Mutating a nanobody against a DUF4926 domain-containing protein

The target was a DUF4926 domain-containing protein from Rhodocyclales.

Target sequence: MKTLEVVATLCDYPEWHIGRSETGTVVEVLDGDHVLVEFAHRTGIAYATVPMPIGELIQLKDTPAAPSEWGDA

Starting nanobody, numbered sequentially along the chain: EVQLQASGGGFVQPGGSLRLSCAASGATSSTYMIGWFRQAPGKEREFVSAIVVGSGETHYYADSVKGRFTISRDNSKNTVYLQMNSLRAEDTATYYCAWFPLGYSPGAARYWGQGTQVTVSS

In silico complex, binder last:
Amino acid sequence: MKTLEVVATLCDYPEWHIGRSETGTVVEVLDGDHVLVEFAHRTGIAYATVPMPIGELIQLKDTPAAPSEWGDA
Amino acid sequence: EVQLQASGGGFVQPGGSLRLSCAASGATSSTYMIGWFRQAPGKEREFVSAIVVGSGETHYYADSVKGRFTISRDNSKNTVYLQMNSLRAEDTATYYCAWFPLGYSPGAARYWGQGTQVTVSS
């Protein structure tokens, strides 16, 4: 996992007000097993920053297809 | 708002040691991170080490410094220290400390201190 990757949570985190499948951005890699994740509203307003084990996250692909985001062949 | 004062930089020979200090004041969050970052001329800012304070205390180290650098905190003075041992030329950089609110904190700001220069030269 590296900075600027988009990730989603695999579990609920009530103490952080972060739910399962909530989307965030990796803002720092802390070590080989942990990252700092920033969660933001769809409008881009950040509401939480949480250190998380990489194993509790899934990386989301930016687009469903294609080396050039839809087949710039 | 949080004010951060980084100090302890200097000139040292390879293999030497320095201790950086980051004094924080004005913090209002009980759960936060104080982190050390560094930037050498012509290079991007790099994470070095952090201490996370909340119900407990957790330390993080970038792989490049693990085993050589130790982060610690003095609760009574709200000061974070970075002990840097076995210094190498590639550790030469301006070192910054930063304060990040952690957890649910909508609109909360991150704060950066002024840099302190570390120069490791043979």

All structures and binding effects described here were computed, and none was measured.

Round 1 took the starting nanobody as its template and introduced p.Phe100Leu + p.Leu102Arg in CDR3. Phe100 had rested against target Leu36, and Leu102 against target Thr49 and Pro51. The variant scored far below the template, and no reliable binding mode emerged. Arginine may have been a poor match for that largely nonpolar patch, but the two mutations could not be separated.

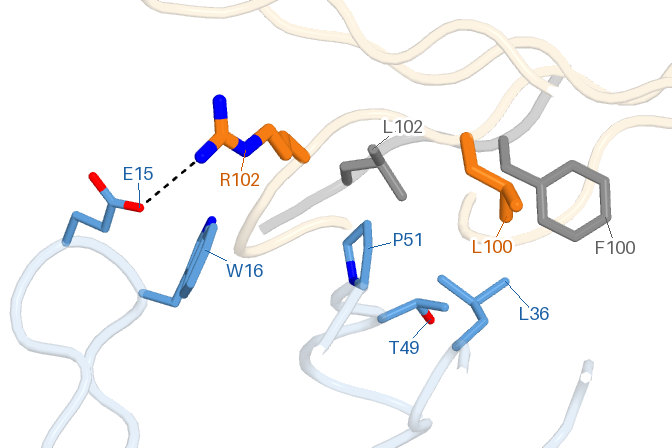
Mutations p.Phe100Leu + p.Leu102Arg near target Leu36, Thr49 and Pro51, with old side chains gray, new ones orange and target residues blue. Throughout, dashed lines are the polar contacts of just the one model drawn; the text follows the consensus of the predictions, so the two can differ.

Round 2 combined p.Thr31Val + p.Tyr104Trp + p.Pro106Val + p.Arg110Asn. Thr31, in CDR1, had lain against target Trp16. In CDR3, Tyr104 had touched target His17 and Tyr47, Pro106 had touched Tyr47, and Arg110 had formed a salt bridge to Glu38 and a hydrogen bond to Thr49. Binding was predicted to be weaker. Val31, Trp104 and Val106 kept their predecessors' partners, whereas the shorter, neutral Asn110 found none, a possible contributor to the loss.

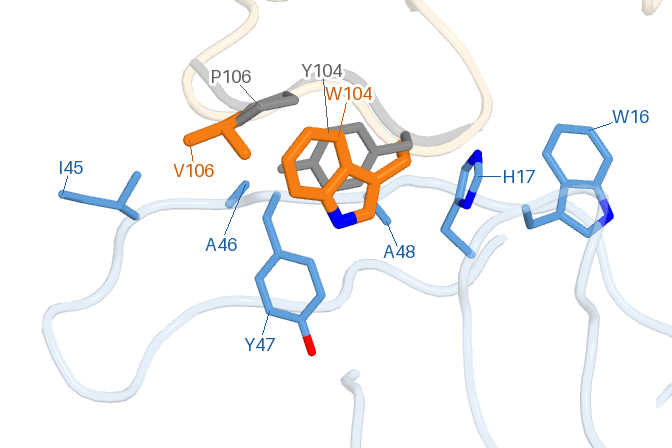
Mutations p.Tyr104Trp + p.Pro106Val beside target His17 and Tyr47.

Round 3 rewrote the middle of CDR3 with p.Leu102Ile + p.Gly103Asp + p.Tyr104Asp + p.Ser105Asn. Gly103 and Ser105 had hydrogen-bonded, main chain to main chain, with Thr49 and Tyr47 of a target strand, while the side chains of Leu102 and Tyr104 covered Thr49, Pro51, His17 and Tyr47. The set was predicted to destabilize the complex severely, and the nanobody could not be placed with confidence. Adjacent aspartates may have disturbed the strand pairing and been unwelcome on an acidic target.

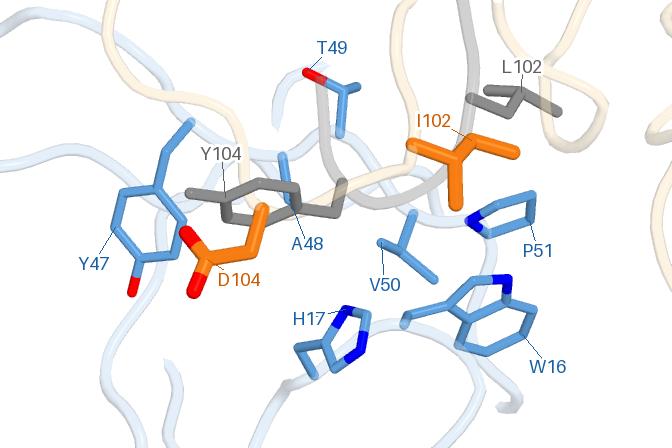
Mutations p.Leu102Ile + p.Tyr104Asp with target His17, Tyr47, Thr49 and Pro51.

Round 4 tested p.Phe100Val + p.Ser105Trp + p.Pro106Glu + p.Arg110His, at positions that had engaged target Leu36, the backbone and ring of Tyr47, and Glu38 and Thr49. This variant scored far below the template and had no trustworthy docked structure. A bulky tryptophan beside the paired backbone was one plausible culprit among several.

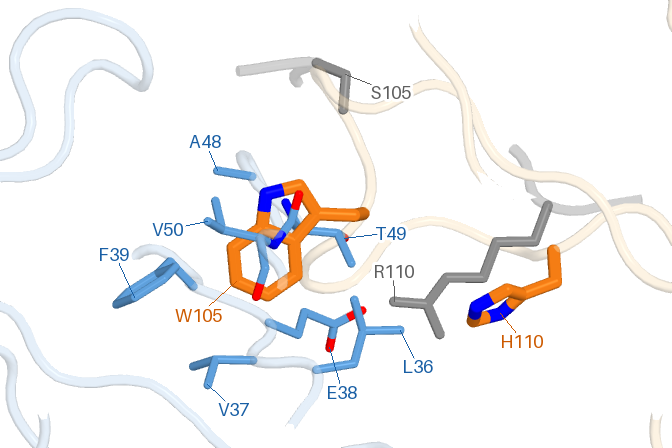
Mutations p.Ser105Trp + p.Arg110His laid onto the template's pose, near target Glu38, Ala48 and Thr49.

Round 5 brought p.Phe100Leu + p.Gly103Pro + p.Gly107Arg + p.Arg110Glu. Phe100 had covered target Leu36, the glycines had bonded to the backbone of Thr49 and Ala46, and Arg110 had reached Glu38 and Thr49. The variant was predicted to bind more weakly. Pro103 leaned on target Trp16 instead, and the other new residues made no lasting contact. Leu102 also left Thr49, and Ser105 and Pro106 lost their hold on Tyr47. Proline lacks an amide hydrogen and may have helped unzip the pairing, while Glu110 could have been repelled by Glu38.

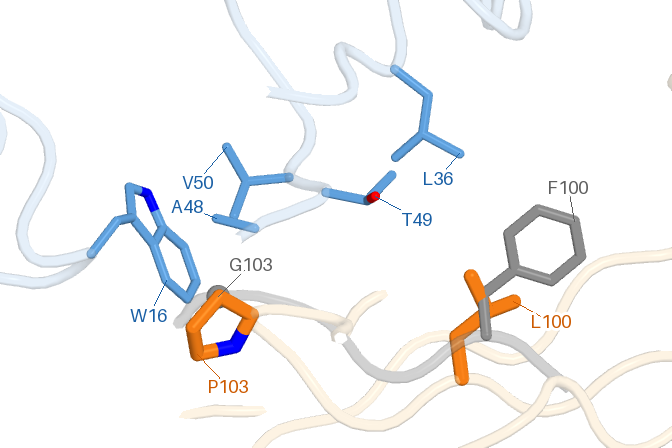
Mutations p.Gly103Pro + p.Phe100Leu near target Trp16, Leu36 and Thr49.

Round 6 paired p.Ser105Asp + p.Gly107Leu, where the old residues had made backbone hydrogen bonds to target Tyr47 and Ala46, respectively. The pair scored below the template. Asp105 preserved the Tyr47 bond, but Leu107 did not engage the target. Either the added negative charge or a leucine with nothing to bury against could have been responsible.

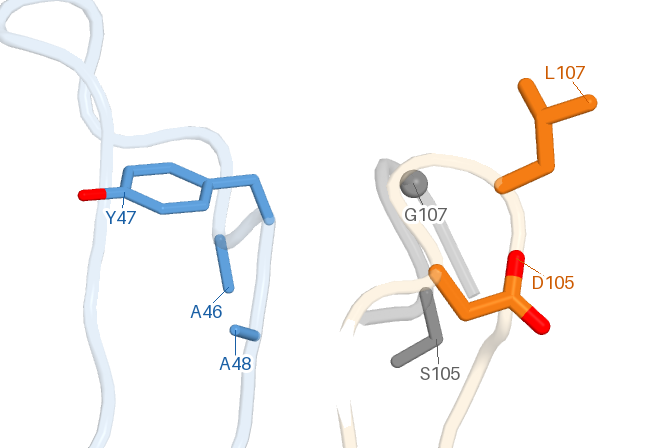
Mutations p.Ser105Asp + p.Gly107Leu beside target Ala46, Tyr47 and Ala48.

Round 7 made only p.Ser105Gly, removing the side chain from the residue whose backbone bonded to target Tyr47. This was predicted to destabilize the complex. The bond survived, but neighboring Pro106 came away from Tyr47. Glycine probably loosened the loop, suggesting that the side chain here helped to shape it.

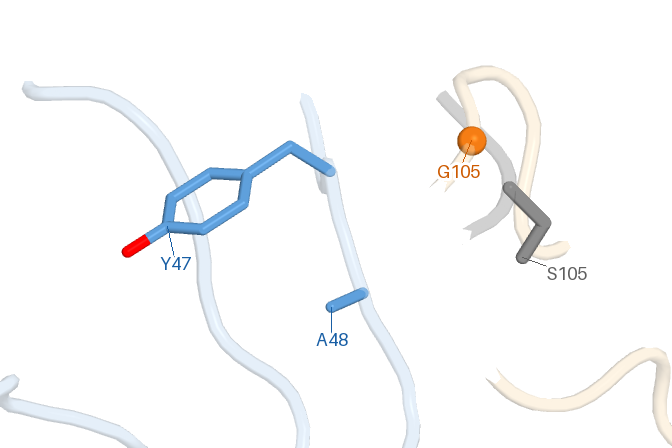
Mutation p.Ser105Gly next to target Tyr47 and Ala48.

In round 8, p.Gly103Leu + p.Tyr104Val replaced the glycine paired with target Thr49 and the tyrosine lying against His17 and Tyr47. Weaker binding was predicted. Leu103 met target Trp16, and the backbone bonds moved along by one residue: Leu102 now bonded to Thr49, and Val104 took over from Ser105 at Tyr47. Leu102 gave up its packing against Thr49 and Pro51, and the nanobody's Val52 and Tyr60 reached Pro51 instead. The loop seemed to have slipped into a less favorable register, perhaps to accommodate a side chain at 103.

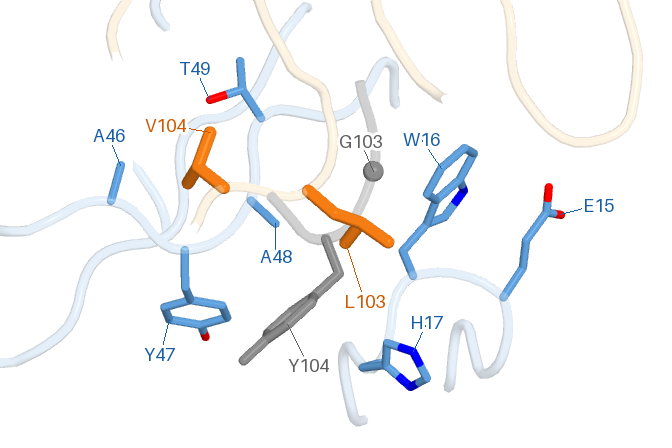
Mutations p.Gly103Leu + p.Tyr104Val among target Trp16, His17, Tyr47 and Thr49.

Round 9 joined p.Thr31Arg + p.Phe100Ile, whose original residues had touched target Trp16 and Leu36, respectively. The variant was predicted to bind more tightly and became the template. Arg31 stayed against Trp16 and added a hydrogen bond to the backbone of target Glu15, while Ile100 merely grazed Leu36 and Thr49. Arginine's long stem and polar tip plausibly suited this short helix, although neither mutation was tried alone.

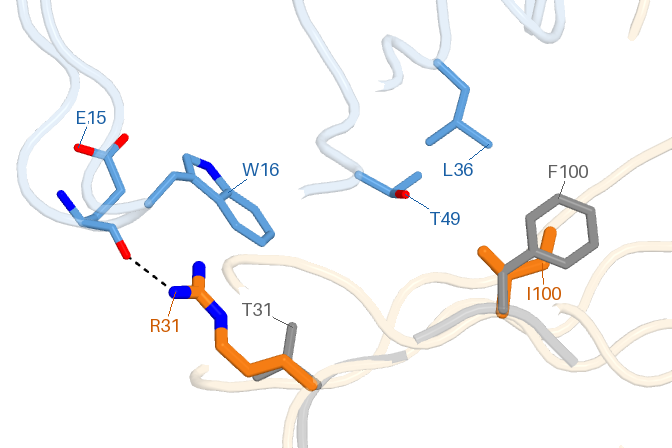
Mutations p.Thr31Arg + p.Phe100Ile with target Glu15, Trp16, Leu36 and Thr49.

Round 10 introduced p.Tyr104Arg, at a tyrosine that in the new template touched only target Tyr47. It scored above the template and was carried forward. Arg104 lay against target His17 and Tyr47, hydrogen-bonded to the His17 backbone and formed a salt bridge with Glu22. The gain likely came from keeping the packing against the rings while delivering a positive charge to a carboxylate.

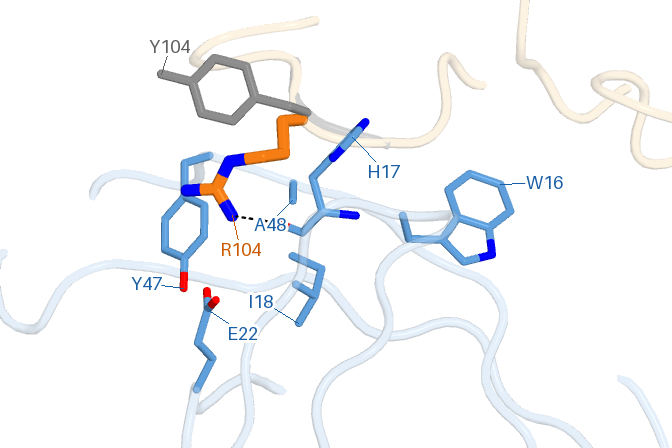
Mutation p.Tyr104Arg near target His17, Glu22 and Tyr47.

Round 11 tried p.Ala108Met at a CDR3 position that had no persistent partner on the target. Predicted binding was essentially unchanged, and the template stayed. Met108 found no partner either. Elsewhere, Arg31 and framework Arg45 gained salt bridges to target Glu15 and Glu28, while Gly107 lost its bond to Ala46, changes that may have offset one another.

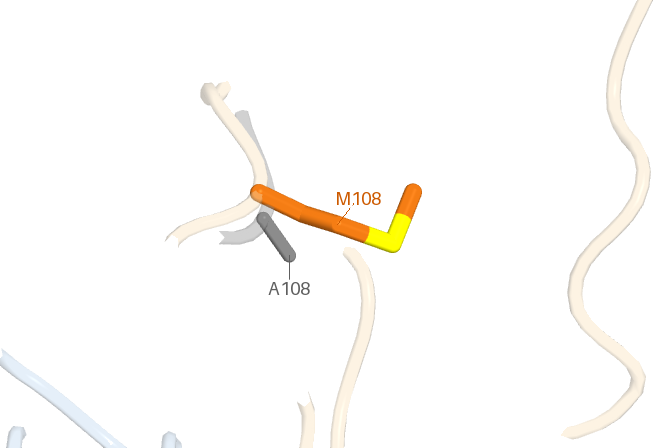
Mutation p.Ala108Met, with no target residue close enough to be drawn.

Round 12 combined p.Ser105Pro + p.Tyr111Asn. Ser105 had bonded to the backbone of target Tyr47, whereas Tyr111 had stood clear of the interface. The variant scored below the template. Pro105 only brushed Tyr47, Asn111 remained out of contact, and the bond from Gly107 to target Ala46 disappeared. Proline's inability to donate a backbone hydrogen bond offered a likely explanation, though Asn111 might also have affected the loop.

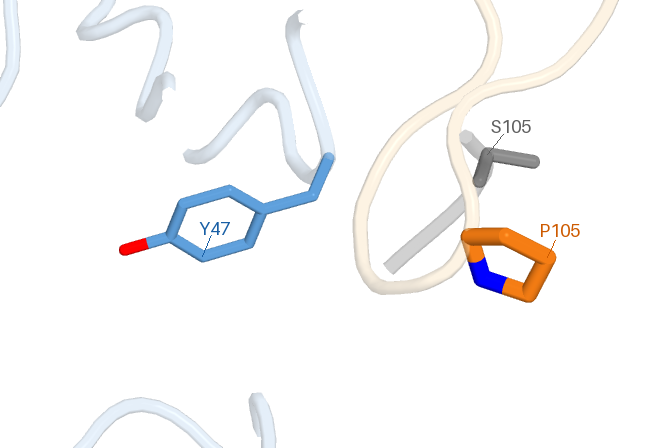
Mutation p.Ser105Pro beside target Tyr47.

Round 13 made p.Arg110His. In this template Arg110 had only glancing contact with target Glu28, Trp70 and Gly71. The variant scored about level with the template and was not kept. His110 did not engage the target, while Arg31 and CDR2 Ser55 picked up a salt bridge and a hydrogen bond, respectively, to Glu15. Arg110 had apparently been contributing little in this setting.

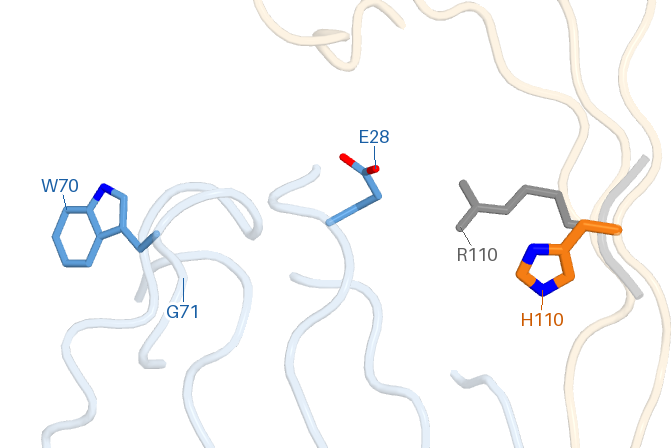
Mutation p.Arg110His near target Glu28, Trp70 and Gly71.

Round 14 tested p.Arg104Met, replacing the arginine that touched target His17 and Tyr47 and made polar bonds to Glu22 and the His17 backbone. Methionine was predicted to bind more weakly. It still lay against both rings but lost the hydrogen bond and salt bridge, which argued that arginine's charged tip mattered beyond the packing of its stem.

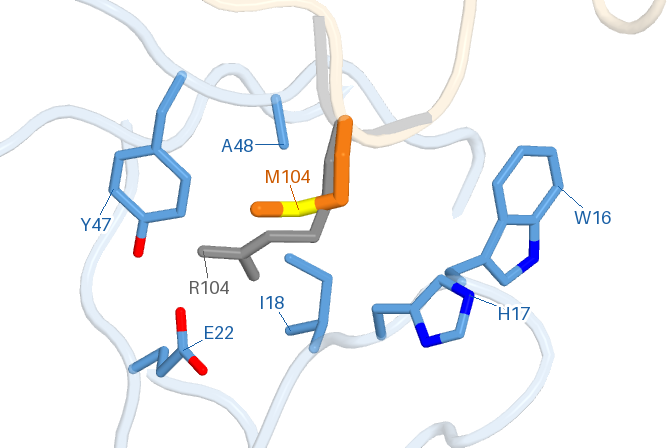
Mutation p.Arg104Met with target His17, Glu22 and Tyr47.

Round 15 applied p.Arg31Pro + p.Ile100Glu + p.Gly103Lys + p.Arg110Gly. Arg31 had held target Glu15 and Trp16, Ile100 by now rested against Trp70, Gly103 paired with Thr49, and Arg110 skimmed Glu28, Trp70 and Gly71. The predicted destabilization was large, leaving no credible arrangement of the complex. Crowding at 103, a charge at the nonpolar position 100 and removal of the CDR1 arginine could each have contributed.

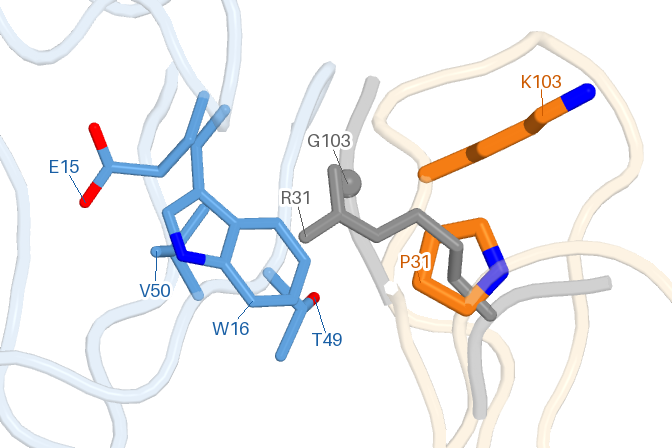
Mutations p.Gly103Lys + p.Arg31Pro laid onto the template's pose, near target Glu15, Trp16 and Thr49.

Round 16 returned to p.Ser105Asp, this time alone, at the serine paired with the backbone of target Tyr47. It scored below the template. As in round 6, Asp105 kept that bond while position 107 lost its bond to target Ala46, here with the glycine still in place. Aspartate itself therefore seemed to unsettle this end of the loop.

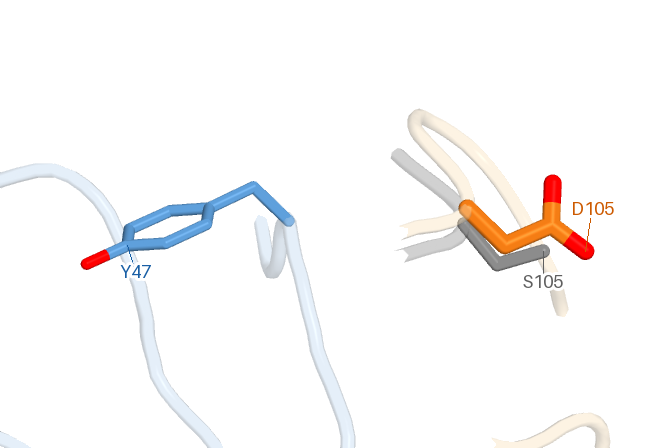
Mutation p.Ser105Asp beside target Tyr47.

Round 17 made the single mutation p.Gly103Glu, at the glycine bonded to the backbone of target Thr49. The variant was predicted to bind far more weakly. The nanobody settled in a different position, with the Thr49 bond gone and Glu103 just skimming Tyr47. Since proline and leucine had also accompanied loss of this bond, lack of room for a side chain was the likely common cause, perhaps worsened here by charge.

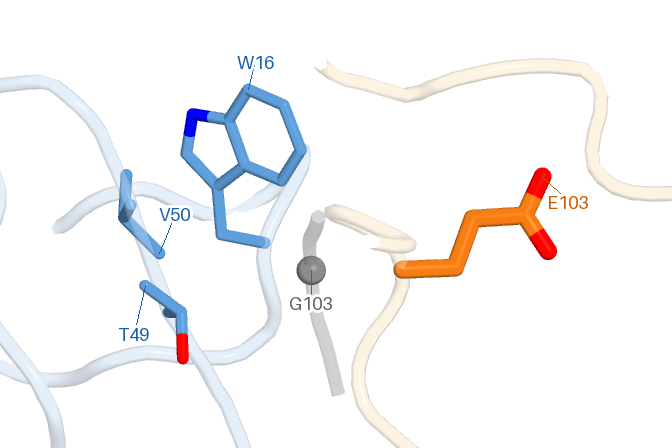
Mutation p.Gly103Glu near target Trp16, Thr49 and Val50.

Round 18 combined p.Ser55Ile + p.Ser105Thr + p.Gly107Asp + p.Ala108Met. Ser55 and Ala108 had lacked stable partners, while Ser105 and Gly107 had bonded to the backbone of target Tyr47 and Ala46. The set was predicted to stabilize the complex and became the template. Ile55 rested against target Glu15 and Trp16, Thr105 kept the Tyr47 bond, and Met108 lay across Ala46, Tyr47 and Ala48, although Asp107 lost hold of the target. Arg45 and Arg110 regained salt bridges to Glu28 and Glu38. The new nonpolar packing probably outweighed the lost bond. Met108 had been neutral alone, so any benefit from it seemed to depend on the accompanying mutations.

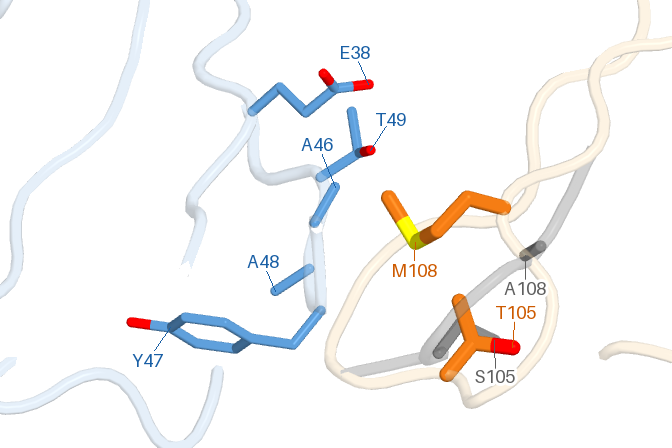
Mutations p.Ala108Met + p.Ser105Thr beside target Ala46, Tyr47 and Ala48.

Round 19 tried p.Leu102Asp + p.Arg110Tyr. Leu102 had nestled among target Trp16, Thr49 and Pro51, and Arg110 had formed a salt bridge with Glu38. The pair scored far below the template, with no dependable model of the complex. Burying a carboxylate in the leucine's place was probably costly, though the loss of the arginine may have added to the damage.

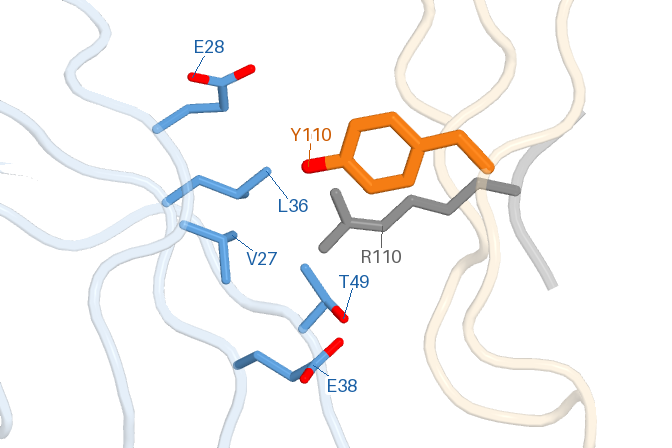
Mutation p.Arg110Tyr laid onto the template's pose, near target Glu28, Leu36 and Glu38.

The best design overall came from round 18 and carried p.Thr31Arg + p.Ser55Ile + p.Phe100Ile + p.Tyr104Arg + p.Ser105Thr + p.Gly107Asp + p.Ala108Met. It was predicted to bind far more tightly than the starting nanobody, with a confidently modelled interface.

Final nanobody: EVQLQASGGGFVQPGGSLRLSCAASGATSSRYMIGWFRQAPGKEREFVSAIVVGIGETHYYADSVKGRFTISRDNSKNTVYLQMNSLRAEDTATYYCAWIPLGRTPDMARYWGQGTQVTVSS

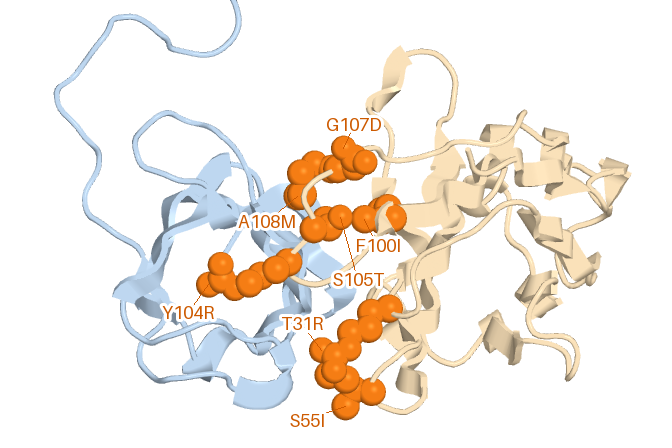
The whole final complex, with the target pale blue, the nanobody pale orange and the side chains that differ from the start as orange spheres.

Taken together, the predictions favored a CDR3 whose backbone paired with the target strand at Tyr47 and Thr49, using glycine at nanobody position 103 and a small, neutral serine or threonine at 105. The bond from 107 to target Ala46 could be given up. Arginine at 104 was the best-supported side-chain gain, covering target His17 and Tyr47 while reaching Glu22. Leucine at 102 appeared to suit the patch formed by target Trp16, Thr49 and Pro51, although it was never mutated alone.

Around that core, the predictions favored Arg31 and Ile55 against target Glu15 and Trp16, and Met108 over Ala46 to Ala48, each supported only in combination with other mutations. Arg110 could pair with target Glu38 but was replaceable when that bridge was absent. The unmutated Met33, Phe37, Phe47, Val52 and Tyr60 supplied packing across target Glu28, Leu30, His34, Leu36 and Pro51, with Arg45 bridging to Glu28. The choices to avoid, on these predictions, were a side chain at 103, glycine, aspartate or probably proline at 105, loss of the positive charge at 104, and, more tentatively, a charge of either sign at 102.